# Binder design against a MarR family transcriptional regulator

The target is a MarR family transcriptional regulator from Acidimicrobiales.

Target sequence: MDDHSADDVDLSTSADIDRLRVALIRVSRRIRTQARGDFSPSQLAVLGTIINHEPLTNSEIAEREHVRASTTSKIVDTLERAGLVRRTPDPDDRRRVQISVTDDGQVYADEVRAAGRTWLARQLEALDAGDVAIIGAAVPALERLLIGEPD

Starting minibinder: EPVTPAERRRFLEAYYDLKRTYDAVKREGRVTPEDLLDLREGLFDLEDYVEMLGPEFERLVADFIAEVKVIVR

Folding the sequences together gives this model.
């Protein structure tokens, strides 16, 4: 099947919207796997949330991720066992436990971001300048799609 | 405690995206290296959700996961 008209994506149709969704998913997966992921997408998402908003309680993480507290607790347990996060008592309420990133957790997250960035930069170098410009121009619009969504 | 709407949505999206890739591979009758990457990554995502959500979700997709694993071995 020739795709000479495939570049004329009309996002007013369900099929073309699904094409965009699939393209975004596939690119995101390739970026994520460049760091030789020992951790699942859910575990990496939680780690990123902790890095960006630490210190957080388990409940605050669950709220930001839109998941059950029990799900978050399992993920935090895994990250803590790997040495990427730590639990410490909340100085203002001893019944509360705060979660923060360790030095190793920050290093790991930096490595993940660097590997994905390197892969993406290499892929962009292989595209022609017109395609690169189109992708660059689309970034602010894609960011606006997230207005009203949780972190 | 029941799963949240977001957890349910993420599970279903992971399932249907992997199934779409799997069905396309079965129609083609061959598996490219890119197909293998897509299947492995999609399987990894789906297995993450079933581990987090529990055995009832695992039972829902156990046979499908086994079918995908035959292809990616």
């Amino acid at each position: 099947m020739d795709d000479h008209s495939a570049d004329d994506v009309d996002l007013s149709t369900s099929a073309d919207i699904d094409r965009l969704r699939v393209a975004l998913i596939r690119v995101s997966r390739r970026i994520r796997t460049q760091a030789r992921g020992d951790f699942s997408p859910s575990q990496l998402a939680v780690l990123g949330t902790i890095i960006n908003h630490e210190p957080l309680t388990n409940s605050e993480i669950a709220e930001r991720e839109h998941v059950r507290a029990s799900t978050t607790s399992k993920i935090v347990d895994t990250l803590e066992r790997a040495g990427l996060v730590r639990r410490t008592p909340d100085p203002d309420d001893r019944r509360r436990v705060q979660i923060s990133v360790t030095d190793d957790g920050q290093v790991y997250a930096d490595e993940v971001r660097a590997a994905g960035r390197t892969w993406l930069a290499r892929q962009l170098e292989a595209l022609d300048a017109g395609d690169v410009a189109i992708i660059g121009a689309a970034v602010p619009a894609l960011e606006r799609l997230l207005i009203g969504e949780p972190d | 405690e029941p799963v949240t709407p977001a957890e349910r949505r993420r599970f279903l999206e992971a399932y249907y995206d992997l199934k779409r890739t799997y069905d396309a591979v079965k129609r083609e009758g061959r598996v490219t290296p890119e197909d293998l990457l897509d299947l492995r990554e999609g399987l990894f995502d789906l297995e993450d959700y079933v581990e987090m959500l529990g055995p009832e979700f695992e039972r829902l997709v156990a046979d499908f996961i086994a079918e995908v694993k035959v292809i990616v071995r």

All structures and binding outcomes here come from prediction; none has been measured.

## 1. R20H

Binder Arg20, in helix 1, lies near the like charge of target Arg21. Changing it to histidine is predicted to leave binding essentially unchanged, so the starting design remains the reference. His20 only grazes target Val22, and the pairing of positive charges it removes apparently costs little.

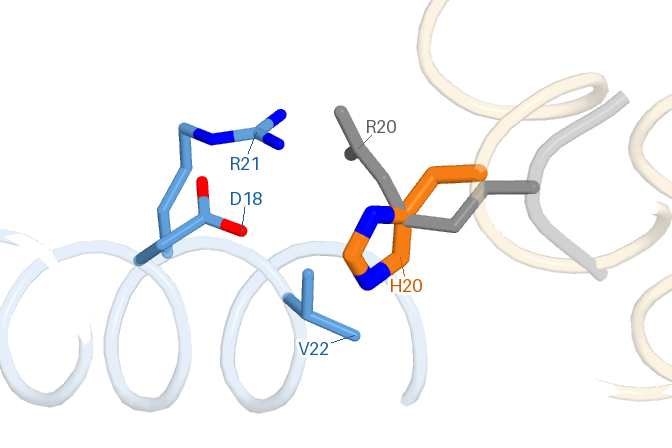
R20H near target Asp18, Arg21 and Val22, with the old side chain gray, the new one orange and target residues blue. Here and below, any dashes link polar atoms that lie close in one sampled model; only those that persist from model to model count as bonds in the text.

## 2. L37A

Leu37, in binder helix 2, brushes target Arg30. Alanine here is predicted to diminish binding and is not kept. The variant cannot be placed reliably on the target. So light a contact hardly explains the loss, though leucine may also support the binder's own fold.

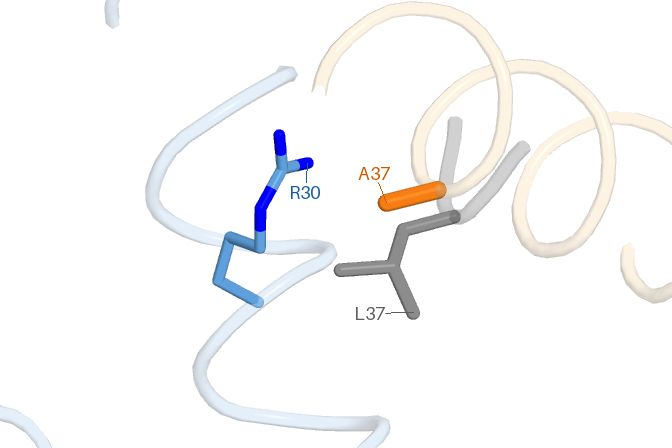
L37A beside target Arg30.

## 3. V3P/D45F

Val3, in the binder's N-terminal loop, just reaches target Arg68, while Asp45 in helix 2 forms salt bridges with target Arg29 and Arg32. The pair of changes is predicted to boost binding greatly, and this variant becomes the reference.

Pro3 meets Arg68 as lightly as valine does. Phe45 lies against target Arg29, Arg32, Thr33 and Pro41. Elsewhere, binder Glu13 gains a salt bridge to target Arg21, and binder Glu41 and Phe44 gain contact with target Arg30 and Thr33, respectively. An aromatic ring plausibly suits the flat guanidinium groups and aliphatic stems of arginines, but this variant alone cannot divide the credit between its changes.

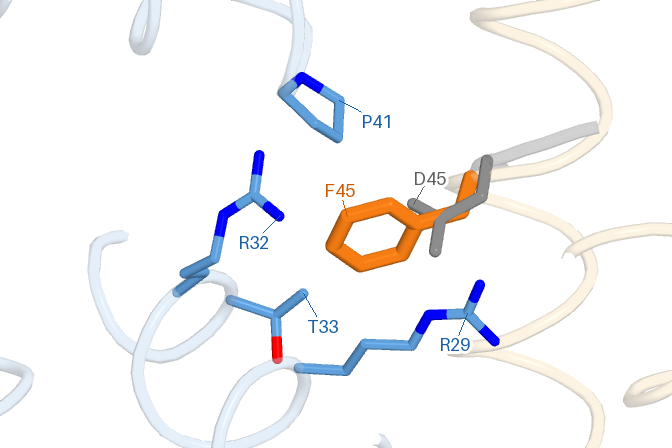
D45F among target Arg29, Arg32, Thr33 and Pro41.

## 4. D48I

Binder Asp48, in helix 2, sits against target Ser40, Pro41 and Ser42, hydrogen bonding to both serines and to the Ser42 backbone. Isoleucine is predicted to diminish binding sharply, and the reference keeps Asp48. No dependable complex emerges. The likely reason is that a hydrocarbon side chain cannot satisfy the hydroxyls and backbone amide at the start of this target helix.

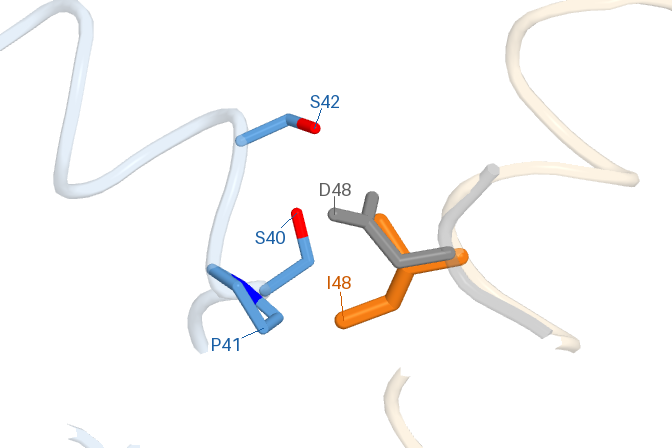
D48I with target Ser40, Pro41 and Ser42, the variant overlaid on the reference pose.

## 5. T4V

Thr4, in the binder's N-terminal loop, rests on the target loop of His66, Val67 and Arg68 and hydrogen bonds to the His66 backbone. A change to valine is predicted to diminish binding severely, so threonine stays. The variant's placement is uncertain. Valine has nearly the same shape but no hydroxyl, which points to hydrogen bonding as the important feature.

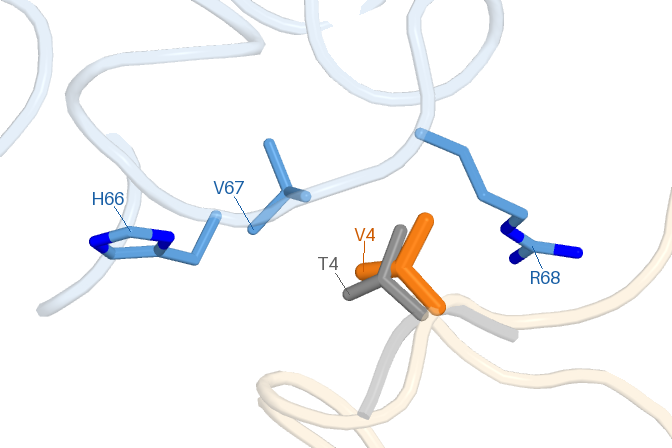
T4V beside target His66, Val67 and Arg68.

## 6. M52N

Met52, in binder helix 2, touches target Thr71 and Ile75, and its backbone hydrogen bonds to target Arg68. Asparagine is predicted to boost binding, and the reference takes it on.

Asn52 keeps the backbone bond and the Thr71 contact, gives up Ile75, and adds a hydrogen bond to target Ser42. Binder Arg20 also no longer sits close to target Arg21. A short amide may suit this hydroxyl-lined spot better than a long nonpolar chain.

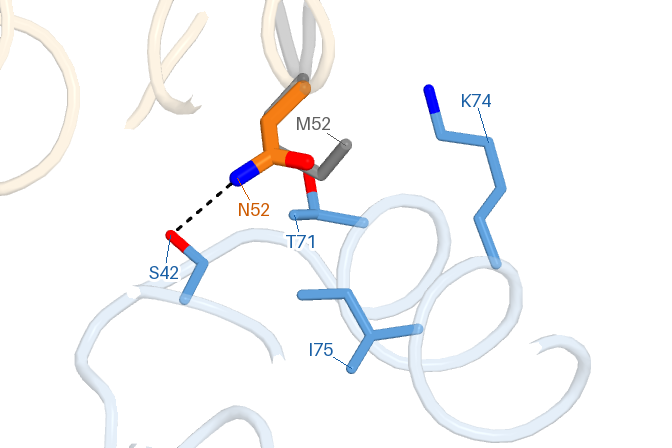
M52N with target Ser42, Thr71, Lys74 and Ile75.

## 7. T21V

Binder Thr21, in helix 1, has no consistent contact with the target. With valine, predicted binding holds level, and the change is set aside. Val21 is equally uninvolved, which probably explains the result. Binder Arg20 returns toward target Arg21 and binder Leu37 loses touch with target Arg30, to no evident net effect.

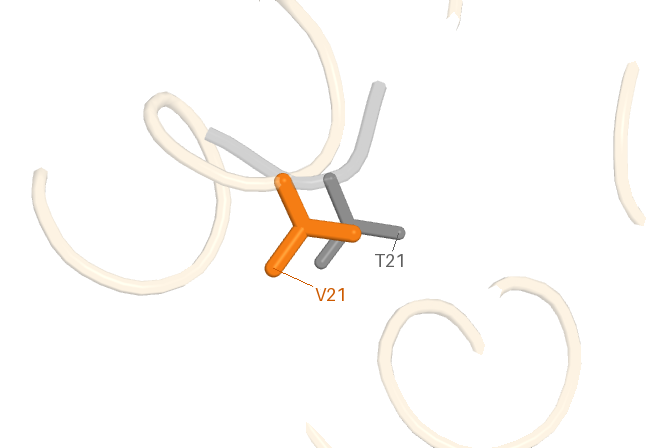
T21V, with no target residue near enough to draw.

## 8. F45D

This change restores aspartate where binder Phe45 covers target Arg29, Arg32, Thr33 and Pro41, leaving Pro3 in place. It is predicted to diminish binding, so Phe45 is retained.

Asp45 recovers the salt bridges to Arg29 and Arg32 but misses Thr33 and Pro41. Binder Asp17 switches its salt bridge from target Arg29 to Arg21, and binder Phe44 loses Thr33. The reversal shows that Phe45 contributes in its own right, probably because covering the whole patch is worth more than exposed charge pairs. Whether Pro3 helps remains open.

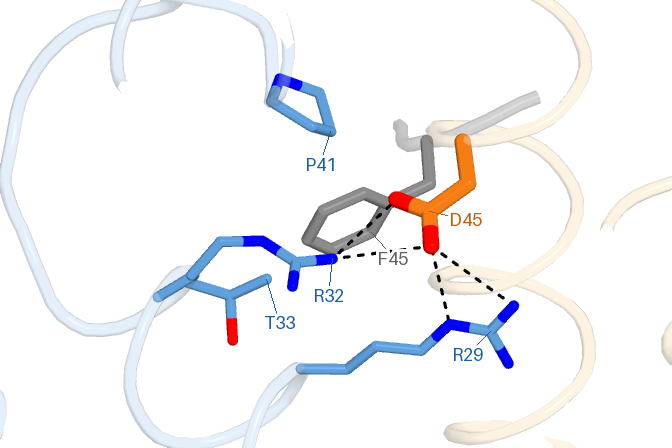
F45D among target Arg29, Arg32, Thr33 and Pro41.

## 9. P2K

Pro2, near the binder's N-terminus, makes glancing contact with target Arg68. Lysine makes no appreciable difference to predicted binding and is not adopted. Lys2 is just as peripheral, so its charge likely points into solvent. Binder Leu37 again slips away from target Arg30.

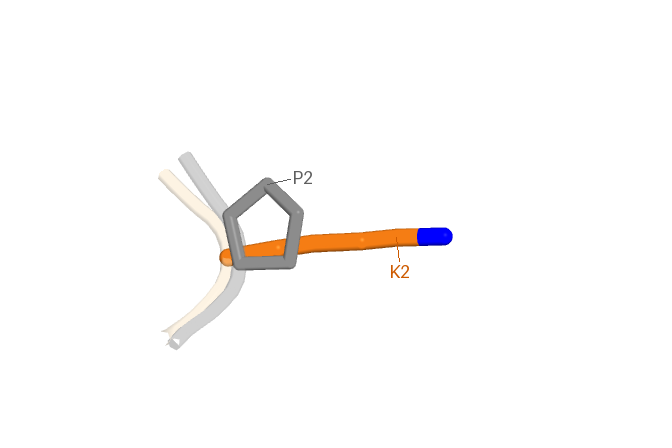
P2K, with no target residue within drawing range.

## 10. F44V

Binder Phe44, in helix 2, leans on target Thr33, Ser40 and Pro41. The smaller valine is predicted to boost binding, making this variant the reference.

Val44 touches only Pro41, and binder Arg20 is once more near target Arg21. These contacts do not explain the gain. One possibility is that a bulky ring next to Phe45 keeps the helix from seating well.

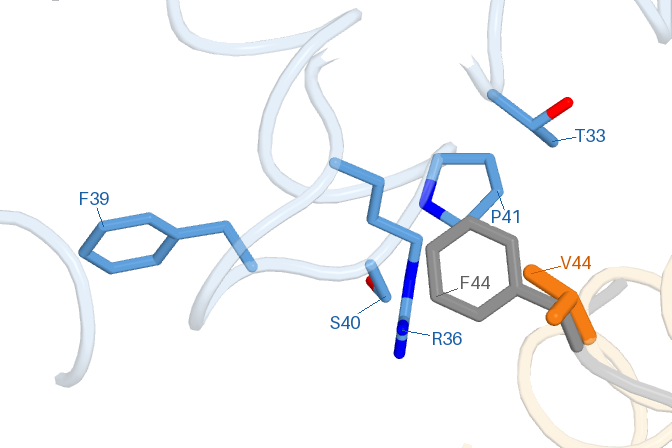
F44V with target Thr33, Arg36, Phe39, Ser40 and Pro41.

## 11. E7S

Glu7, in binder helix 1, lies along target Val67 and Arg68, forming a salt bridge with Arg68 and a hydrogen bond to target Thr71. Serine is predicted to diminish binding steeply, and the reference stands. Ser7 merely skims target His66 and Val67. It is uncharged and apparently too short to reach either of glutamate's polar partners.

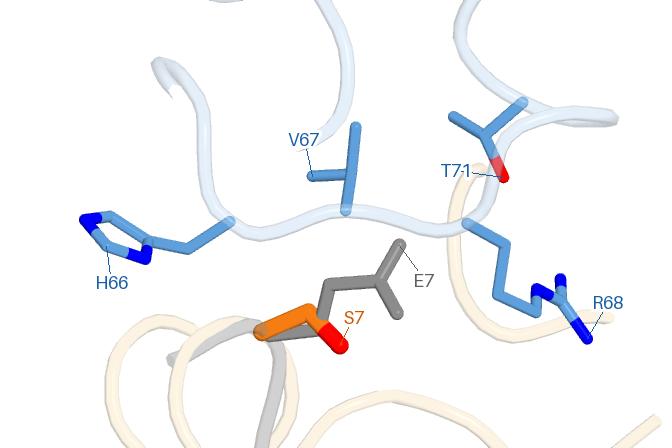
E7S beside target His66, Val67, Arg68 and Thr71.

## 12. E7R

Arginine reverses the charge of binder Glu7, the partner of target Arg68 and Thr71. This change is predicted to diminish binding greatly and is dropped. The model finds no trustworthy arrangement for the complex. Length alone evidently cannot replace the carboxylate, and a positive charge beside Arg68 probably adds repulsion.

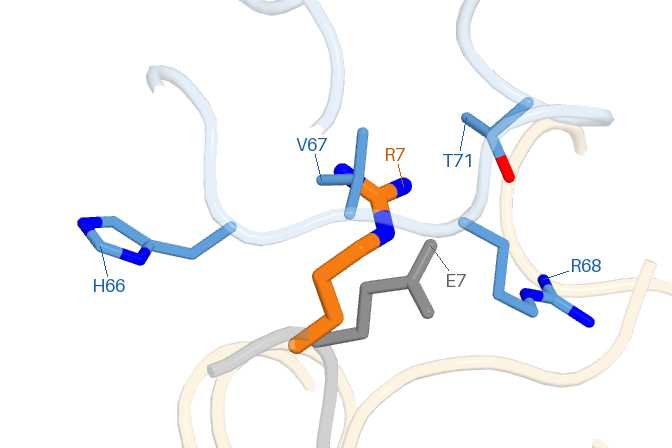
E7R with target His66, Val67, Arg68 and Thr71, the variant overlaid on the reference pose.

## 13. T4Y/V44E

Binder Thr4 hydrogen bonds to the target His66 backbone and contacts Val67 and Arg68, while binder Val44 touches target Pro41. Together, tyrosine and glutamate are predicted to diminish binding by a wide margin, and neither is carried forward.

Tyr4 still meets Val67 and Arg68 but loses His66 and its hydrogen bond. Glu44 keeps the Pro41 contact, and binder Glu41 gains contact with target Thr33. Given T4V, the missing bond is a plausible cause, since tyrosine carries its hydroxyl much farther out. A cost from Glu44 cannot be excluded.

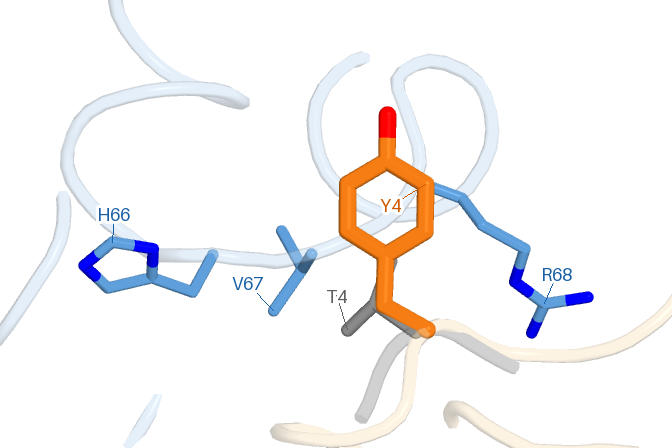
T4Y beside target His66, Val67 and Arg68.

## 14. E7F

Phenylalanine replaces binder Glu7 in its site against target Val67, Arg68 and Thr71. It is predicted to diminish binding heavily, so glutamate remains. No convincing bound structure results. Although a ring suits the arginines facing binder position 45, the results for serine, arginine and phenylalanine all suggest that this site needs the carboxylate's polar bonds.

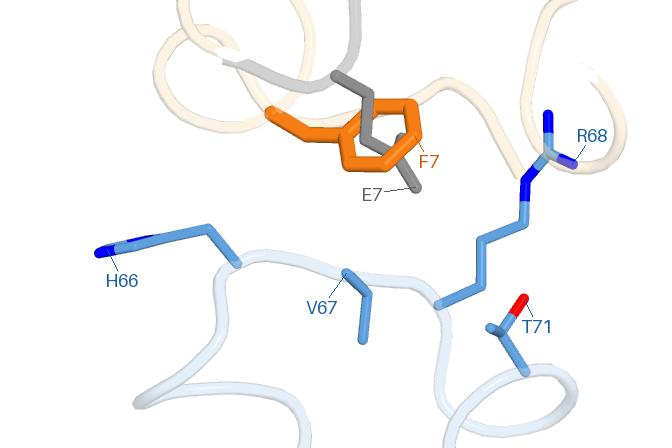
E7F with target His66, Val67, Arg68 and Thr71.

## 15. L53E

Leu53, in binder helix 2, lightly touches target Arg68. Predicted binding is about the same with glutamate, and the reference is unchanged.

Glu53 stays at the margin of Arg68 without forming a salt bridge. Binder Glu7 gains a hydrogen bond to the Arg68 backbone, while binder Asn52 loses its bond to target Ser42 and its contact with Thr71. These shifts may cancel, or the Ser42 bond may be only part of asparagine's benefit.

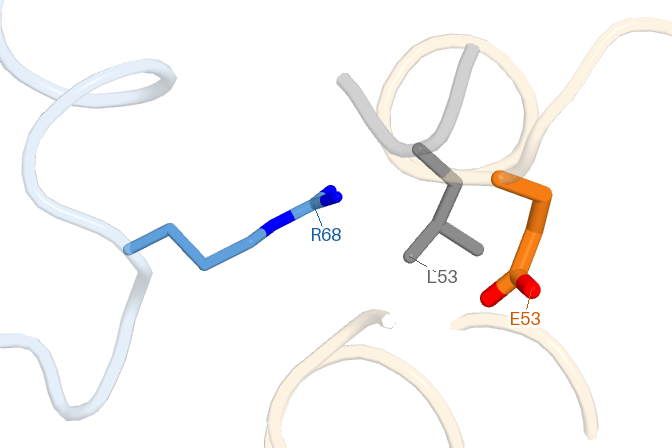
L53E near target Arg68.

## 16. R27A/F45D

Binder Arg27, in helix 1, makes no lasting target contact, whereas Phe45 spans target Arg29, Arg32, Thr33 and Pro41. This combination is predicted to diminish binding and is not taken up.

Ala27 also stays clear of the target. Asp45 bridges to Arg29 and Arg32 only, and binder Asp17 again trades target Arg29 for Arg21. The resemblance to F45D alone suggests that losing the ring is the main cause.

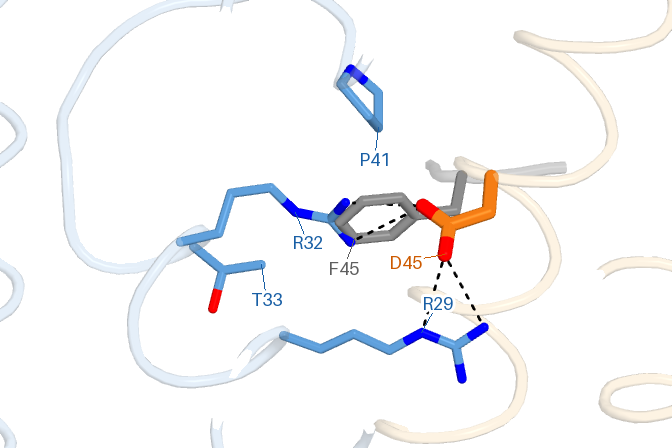
F45D with target Arg29, Arg32, Thr33 and Pro41.

## The best design and what the target wants

The best design is variant 10, carrying V3P/F44V/D45F/M52N. It is predicted to bind far better than the start, with a confidently modelled interface.

Final sequence: EPPTPAERRRFLEAYYDLKRTYDAVKREGRVTPEDLLDLREGLVFLEDYVENLGPEFERLVADFIAEVKVIVR

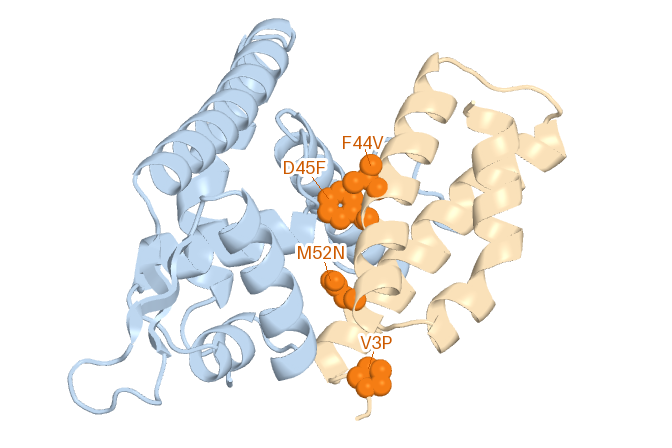
The final complex, with the target pale blue, the binder pale orange and side chains that differ from the start as orange spheres.

The predictions favor precise polar partners at the target's loops: binder Thr4 for the His66 backbone, Glu7 for Arg68 and Thr71, and Asp48 for Ser40 and Ser42. Between the two sites, asparagine fares better than methionine at binder position 52.

Over target Arg29, Arg32, Thr33 and Pro41, they favor an aromatic ring at binder position 45, with compact valine beside it at 44. Binder Asp17, Asp38 and Glu41 pair with target Arg29, Arg26 and Arg30, respectively, though none is tested by substitution. Binder positions 2, 20, 21 and 53 tolerate the changes tried.

The predictions argue against removing the polar groups at binder positions 4, 7 and 48, reversing the charge at 7, or trimming Leu37 to alanine. They also caution against choosing an acid simply because an arginine is near: it brings no gain at position 53 and does worse than phenylalanine at 45.